The target was a bacterial DUF2281 domain-containing protein.

Target sequence: MKSHDMFESVNKKTRQDLIALIKKVEKDLEALDKTLWLQVDEKKHNKNRVAGKIGMKTFLLGKLEMLQDELVNLDKDK

Starting antibody Fv, with heavy (H:) and light (L:) chains each numbered sequentially: VH: QVQLVQSGAEVKKPGASVKVSCKAFGYAFEFFGMHWVRQAPGQGLEWVGWISPLSGDTNYAQKFQGRVTMTRDTSISTAYMELSRLRSDDTAVYYCARDKSRRGALDIWGQGTMVTVSS VL: DIQMTQSPSSVSASVGDRVTIACRASESVYKFLNWYQQRPGKAPQLLIYAASTLQSGVPSRFSGSGSGTDFTLTINSLQPEDFATYYCQQSLPRPLTFGGGTKLEIK

In silico complex, binder last:
Amino acid sequence: MKSHDMFESVNKKTRQDLIALIKKVEKDLEALDKTLWLQVDEKKHNKNRVAGKIGMKTFLLGKLEMLQDELVNLDKDK
Amino acid sequence: QVQLVQSGAEVKKPGASVKVSCKAFGYAFEFFGMHWVRQAPGQGLEWVGWISPLSGDTNYAQKFQGRVTMTRDTSISTAYMELSRLRSDDTAVYYCARDKSRRGALDIWGQGTMVTVSS
Amino acid sequence: DIQMTQSPSSVSASVGDRVTIACRASESVYKFLNWYQQRPGKAPQLLIYAASTLQSGVPSRFSGSGSGTDFTLTINSLQPEDFATYYCQQSLPRPLTFGGGTKLEIK
């Protein structure tokens, strides 16, 4: 007898998985902010590198918001 | 109703400490940064610092470093700011404010707590 | 620290007017610039984030523009409830820093 629960478990992140992803994104944002600040101090030399880091920051902020929304939705199921 | 409710007004003498609380309602408290911002009477807004309720990590403006401590209790969705060695120019309304997903945009504000420091 | 300079410090205008408030950053903050409205006796309220994105629930007569160091808040068709002080704030590096405010007085 096949368990239908396998399909459901493959498609859902656990609460613990979401927390770990949020923590990783927050760590990445903190590391990026530290290097971005240093690059802003030296900005006249390498504008393309700074622009790339601003783009990465924008992406990470969007990812964080999506993960936080997913976690809120997961908690509503309890 | 997403809201932040702060503790009541405080009157303190110079040299004392004050601890202001900020209770969150209607959202997942531990997954949004919390900032503290103050406003002296008739003056503009000044950032004091922030805390991640998830990790407990903090970041303070340099002028408050060594005098301010920000903490939280996730079990009651409450953030705290304690300011020590008070002086008269610490007289201000102190606001807690929620970070819009670490964007540094403060989308929900508490009602403010007046702290008056006078001898 | 990035200094935020607002101008004018106050402005007097009539209902229906178009009002423009300027904000300048001492270094580029790209689009990490927010605007707040503070009515007398109230906490600030977020109007605009990311330079030009309107916060949910904010009337469309408010708009923001700019990037880098020069930013503008515009109120089209001023309403009586727009009597308030307006603050810009950068959110690129910490510490977060605010402009000195612009007091809007309604005639």

All structures and binding effects described here were computed rather than measured, and may be mistaken.

## Variant 1: L:P93V

Modeling suggested that, upon the L:P93V change, the binder roughly retained its affinity. In CDR-L3, L:Pro93 rested against the target's Trp37 (target residues carry no prefix). Valine also reached Leu36, while neighboring L:Leu92 exchanged its packing against Lys57 for a backbone hydrogen bond. The starting design remained the current lead.

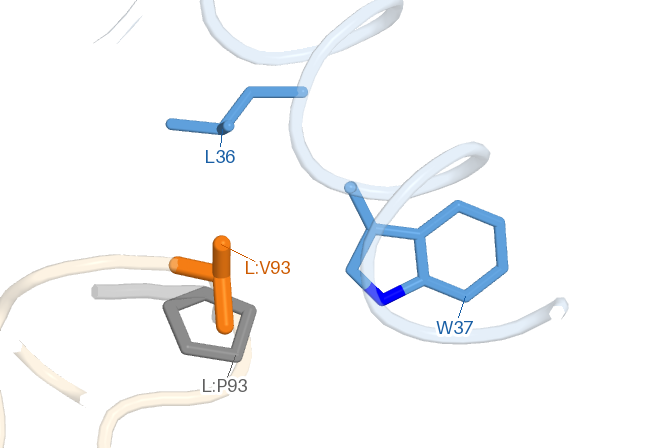
L:P93V beside Leu36 and Trp37, with the old side chain gray, the new one orange and target residues blue. Throughout, dashed lines are the polar contacts of just the one model drawn; the discussion ignores those that don't recur across predictions.

## Variant 2: H:F31V

Introducing H:F31V raised the predicted affinity. In CDR-H1, phenylalanine had lain against Ile19 and Leu71. Valine met Ile22 and Leu71 and preserved the backbone hydrogen bond to Gln68. The compact, branched side chain may have fitted this aliphatic patch better than a ring. This variant became the current lead.

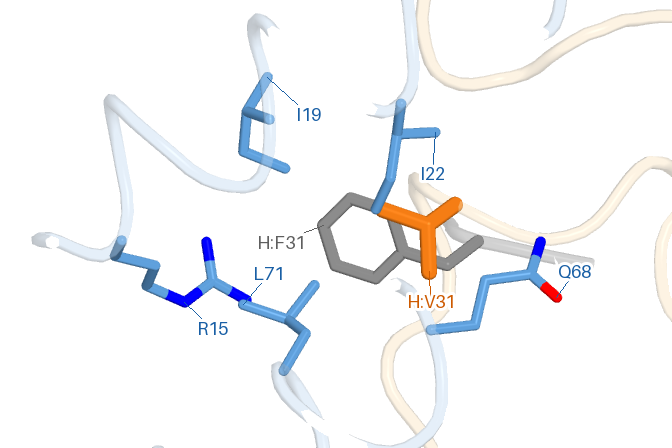
H:F31V among target residues Ile19, Ile22, Gln68 and Leu71.

## Variant 3: L:P93I

For the L:P93I variant, the computed strength of binding stayed about level. Isoleucine extended the contact from Trp37 alone to Leu36 and Val40, but covering more hydrophobic surface here brought no evident benefit. The change was set aside.

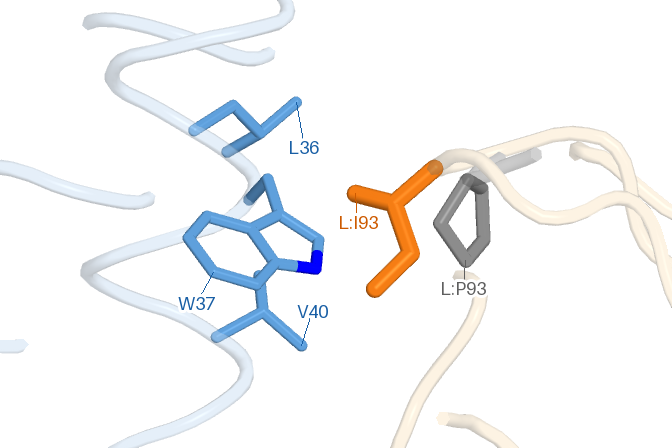
L:P93I beside target residues Leu36, Trp37 and Val40.

## Variant 4: H:R103Y

Modeling indicated that, with H:R103Y, the binder lost affinity. In CDR-H3, H:Arg103 had packed against Leu61 and formed a salt bridge with Glu65. Neutral tyrosine only grazed Leu61, and L:Phe32 lost its contact with Ile54. The missing charge pair and thinner packing probably both mattered, and arginine was kept.

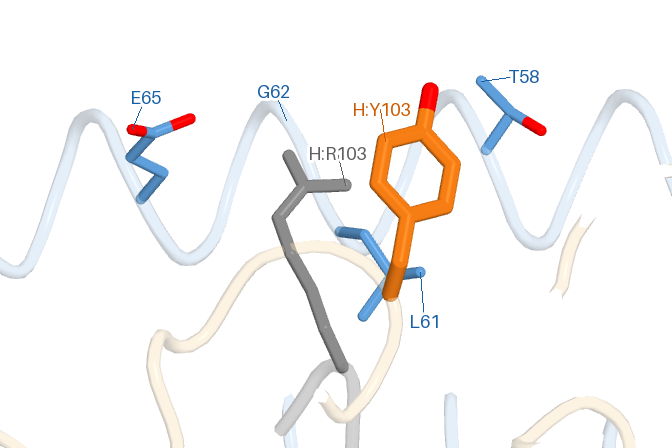
H:R103Y near target residues Thr58, Leu61 and Glu65.

## Variant 5: H:S101V and L:Y30V

Introducing H:S101V together with L:Y30V sharply lowered the predicted affinity. H:Ser101 in CDR-H3 had touched Glu65 and hydrogen-bonded to Gln68, while L:Tyr30 in CDR-L1 had covered Val50 and Ile54. The variant could not be placed reliably on the target, and the loss could not be assigned to either change alone. Neither was kept.

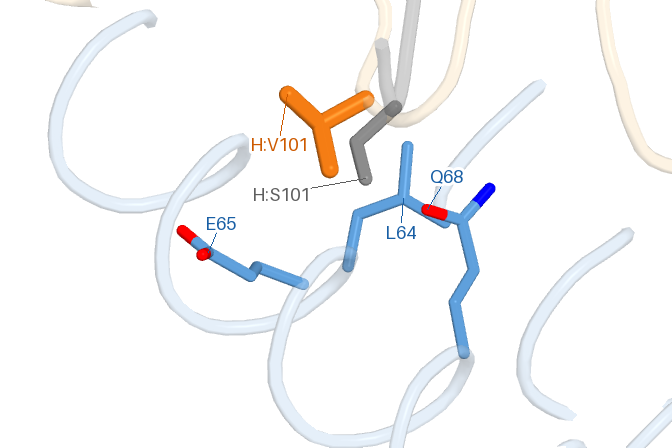
H:S101V near target residues Leu64, Glu65 and Gln68.

## Variant 6: H:R102I

For the H:R102I variant, the modeled strength of binding shrank greatly. H:Arg102 in CDR-H3 had lain against Leu29 and formed salt bridges with both Glu30 and Asp33. No dependable bound structure emerged with isoleucine, plausibly because a short hydrocarbon could not complement this acidic pair. The current lead stood.

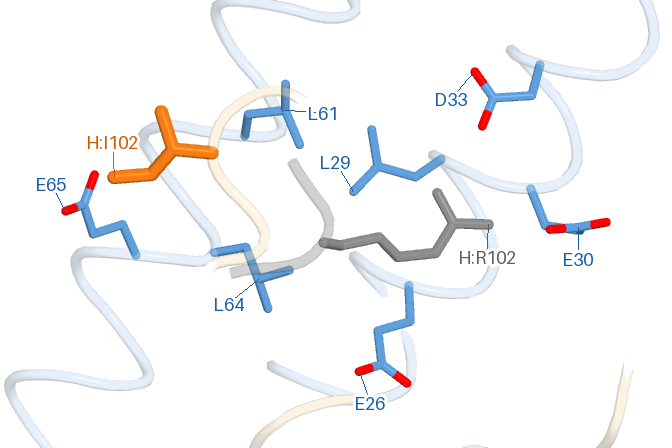
H:R102I, superimposed on the earlier design's pose, near target residues Leu29, Glu30 and Asp33.

## Variant 7: H:S101N

Upon the H:S101N change, the binder was predicted to lose affinity. Asparagine still touched Glu65 but did not reproduce serine's hydrogen bond to Gln68. Polarity alone was apparently insufficient, and the larger amide may have fitted poorly. Serine was retained.

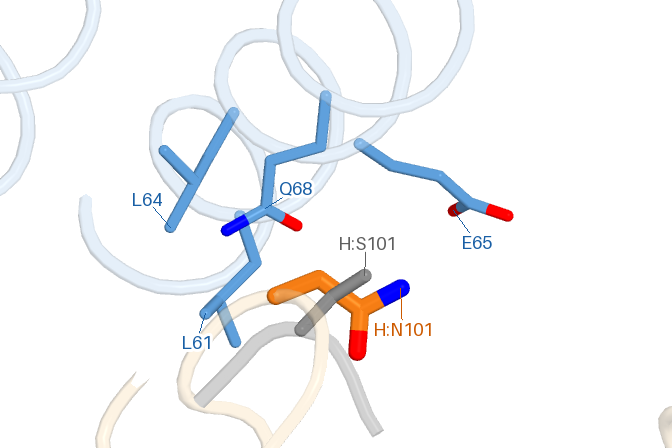
H:S101N near target residues Leu64, Glu65 and Gln68.

## Variant 8: H:S101W

Introducing H:S101W greatly lowered the computed affinity. Where serine had sat against Glu65 and Gln68, the tryptophan variant yielded no trustworthy binding arrangement. Together with the asparagine result, this suggested a site with little spare room. The change was discarded.

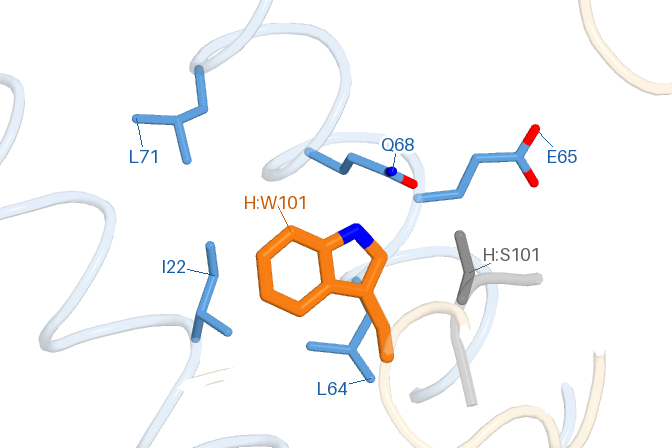
H:S101W among target residues Ile22, Leu64, Glu65, Gln68 and Leu71.

## Variant 9: H:P53I

For the H:P53I variant, the predicted strength of binding grew. Neither proline nor isoleucine at this CDR-H2 position made a lasting contact with the target, so the contacts did not explain the gain. Proline restricts the backbone, and replacing it may have let the loop settle differently. The variant became the current lead, carrying H:F31V and H:P53I.

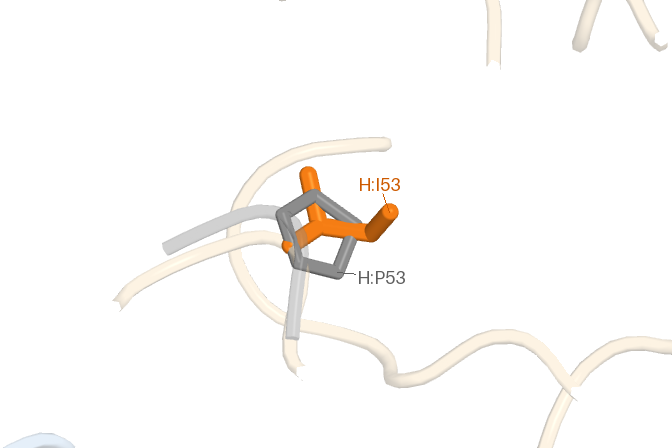
H:P53I, with no target residue near enough to be drawn.

## Variant 10: L:P93I

Modeling suggested that, when L:P93I was applied to the updated lead, the binder kept about the same affinity. Isoleucine again added Leu36 and Val40 to the Trp37 contact, and L:Phe32 now reached Leu61. Once more, wider packing offered no clear advantage, and proline stayed.

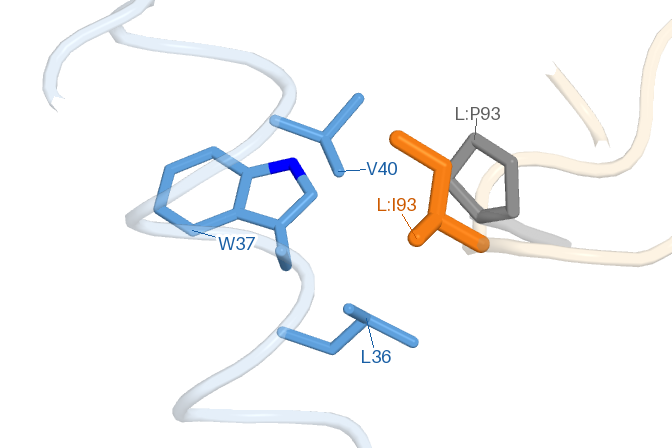
L:P93I with target residues Leu36, Trp37 and Val40.

## Variant 11: H:F32Y

Introducing H:F32Y left the predicted affinity essentially unchanged. Either ring at this CDR-H1 position leaned on Gln68, and the added hydroxyl found no hydrogen-bonding partner on the target. Elsewhere, L:Phe32 gained contact with Leu61 and L:Leu92 with Ile54. The current lead was unaltered.

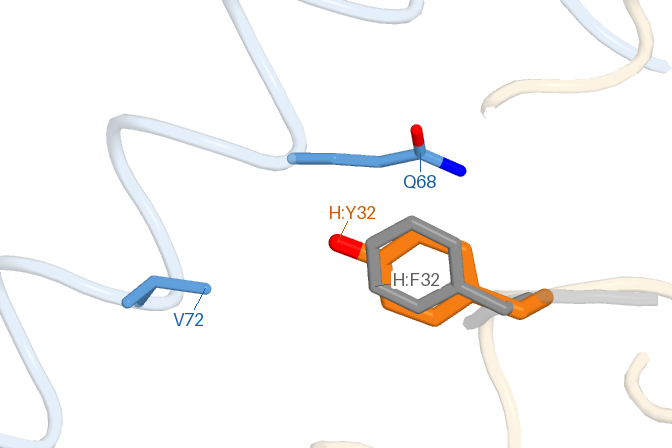
H:F32Y beside target residues Gln68 and Val72.

## Variant 12: H:R103Y

For H:R103Y, now alongside H:P53I, the computed strength of binding again shrank. This time tyrosine hydrogen-bonded to Glu30 and packed against Asp33 and Leu61. The light chain gained some packing, while H:Arg102 drew away from Leu64 and the like-charged Lys57. Both tyrosine variants lacked the salt bridge to Glu65, which suggested that neutral contacts could not replace it. Arginine stayed.

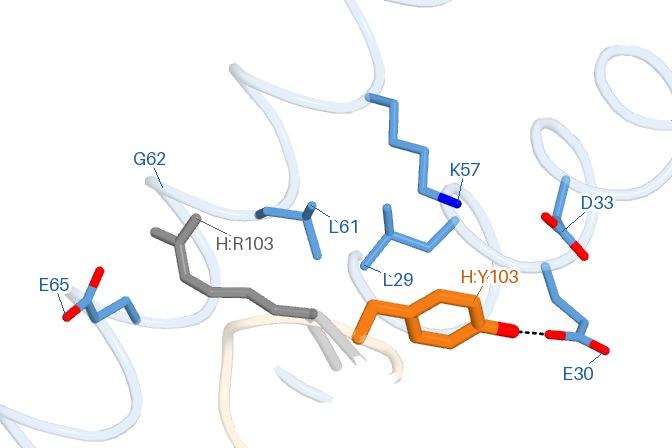
H:R103Y among target residues Glu30, Asp33, Leu61 and Glu65.

## Variant 13: H:E30W and H:S101L

Modeling suggested that, with H:E30W and H:S101L combined, the binder lost much of its affinity. The first change removed the CDR-H1 carboxylate that had paired with Arg15, and the second put bulk beside Glu65 and Gln68. No reliable complex was obtained. Crowding at H:101 would fit the earlier results, but the two effects were not separated, and both changes were dropped.

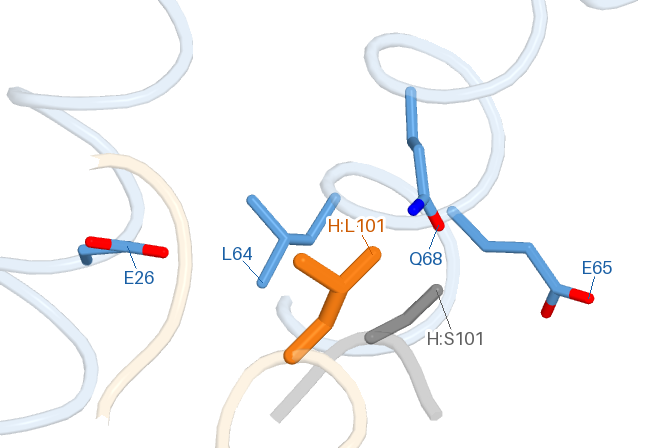
H:S101L near target residues Glu26, Leu64, Glu65 and Gln68.

## Variant 14: L:E27A

Introducing L:E27A kept the expected affinity about the same. L:Glu27 in CDR-L1 had sat near the similarly charged Asp41, whereas alanine made no persistent target contact. Any repulsion relieved was probably minor, and glutamate remained.

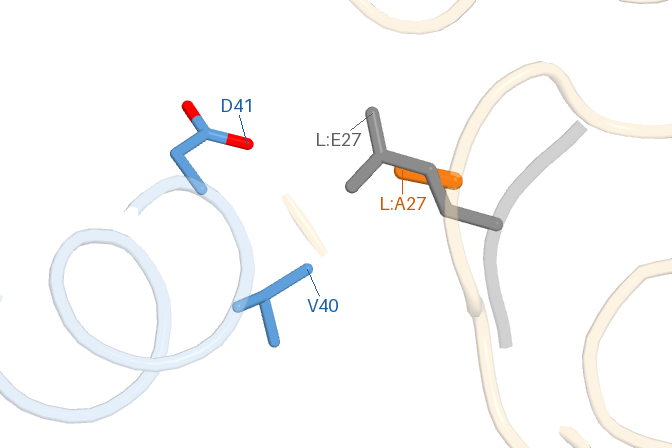
L:E27A beside target residues Val40 and Asp41.

## Variant 15: H:F32Y and H:G33F

For the variant combining H:F32Y and H:G33F, the predicted strength of binding grew. In CDR-H1, H:Tyr32 kept the contact with Gln68, and H:Phe33 lay against Glu26, where glycine had made no stable contact. H:Val31 shifted its packing from Ile22 to Gln68, and H:Leu54 reached Ile19. The gain came even though H:Ser101 lost its hydrogen bond to Gln68 and H:Glu30 approached the like-charged Asp75.

Because H:F32Y alone had been neutral in the same lead, the new ring at H:33 was the likely source, perhaps by filling unused space, although cooperation with the tyrosine remained possible. Both changes entered the current lead.

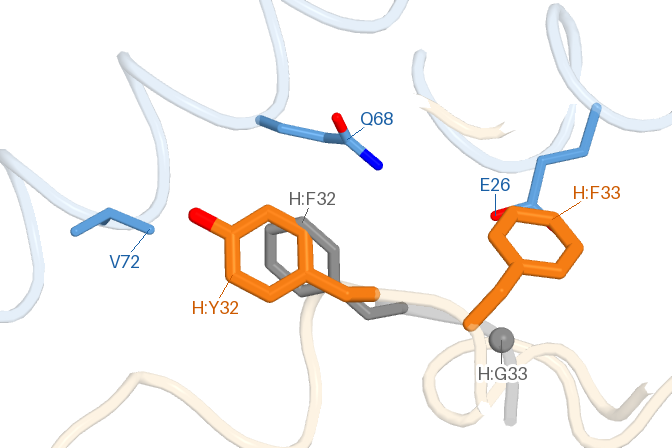
H:F32Y and H:G33F with target residues Glu26, Gln68 and Val72.

## Variant 16: H:S101N and H:R103F

Modeling indicated that, upon H:S101N and H:R103F, the binder suffered a large loss of affinity. Asparagine touched Leu64 instead of Glu65, while phenylalanine gave up the Glu65 salt bridge and scarcely reached Leu61. Between them, H:Arg102 lost its salt bridge to Asp33 and moved away from Lys57. The pair appeared to disturb charge pairing across CDR-H3, with each change's share unknown. Neither was kept.

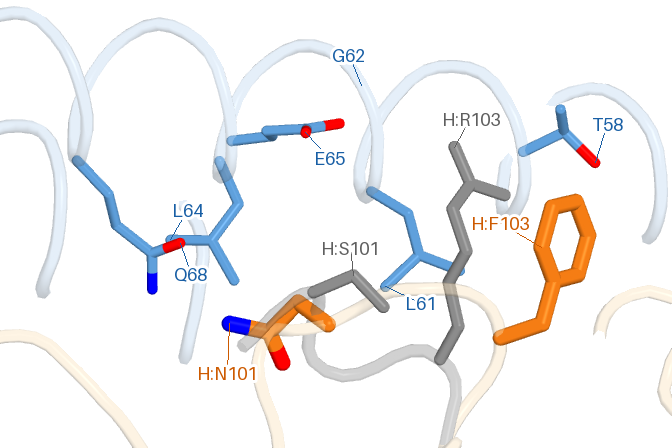
H:S101N and H:R103F near target residues Leu61, Leu64, Glu65 and Gln68.

## What the predictions favored

The best design was variant 15, carrying H:F31V, H:F32Y, H:G33F and H:P53I. It was predicted to bind far better than the starting design, and its interface was modeled with moderate confidence.

Final sequence: VH: QVQLVQSGAEVKKPGASVKVSCKAFGYAFEVYFMHWVRQAPGQGLEWVGWISILSGDTNYAQKFQGRVTMTRDTSISTAYMELSRLRSDDTAVYYCARDKSRRGALDIWGQGTMVTVSS VL: DIQMTQSPSSVSASVGDRVTIACRASESVYKFLNWYQQRPGKAPQLLIYAASTLQSGVPSRFSGSGSGTDFTLTINSLQPEDFATYYCQQSLPRPLTFGGGTKLEIK

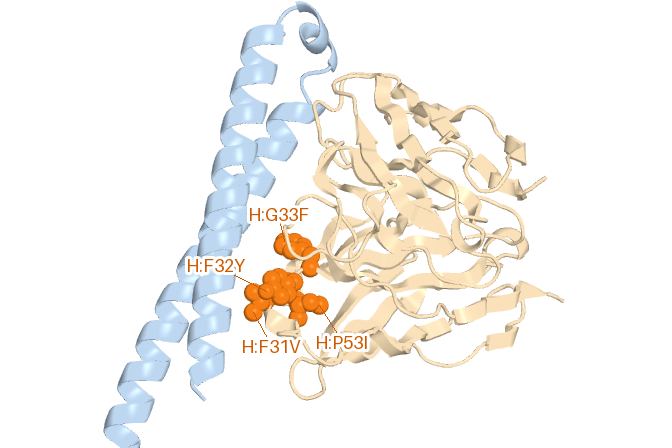
The final complex, with the target pale blue, the binder pale orange and side chains that differ from the start as orange spheres.

On this helical target, the predictions favored arginines at H:102 and H:103, pairing with Glu30, Asp33 and Glu65 while packing against nearby leucines. Beside them, H:101 did best as serine, probably for its size, since its hydrogen bond was absent from the best design. Gains came with a compact hydrophobic residue at H:31 near Leu71, an aromatic ring at H:33 against Glu26 (tested only with H:Tyr32), and isoleucine at H:53, which seemed to act indirectly. The light-chain aromatics L:Tyr30 and L:Phe32 covered the patch around Ile54, although neither was tested alone.

The predictions argued against enlarging H:Ser101 or trading either arginine for an uncharged aliphatic or aromatic residue. They offered little reward for extra hydrophobic contact at L:93 or for removing the charge at L:27.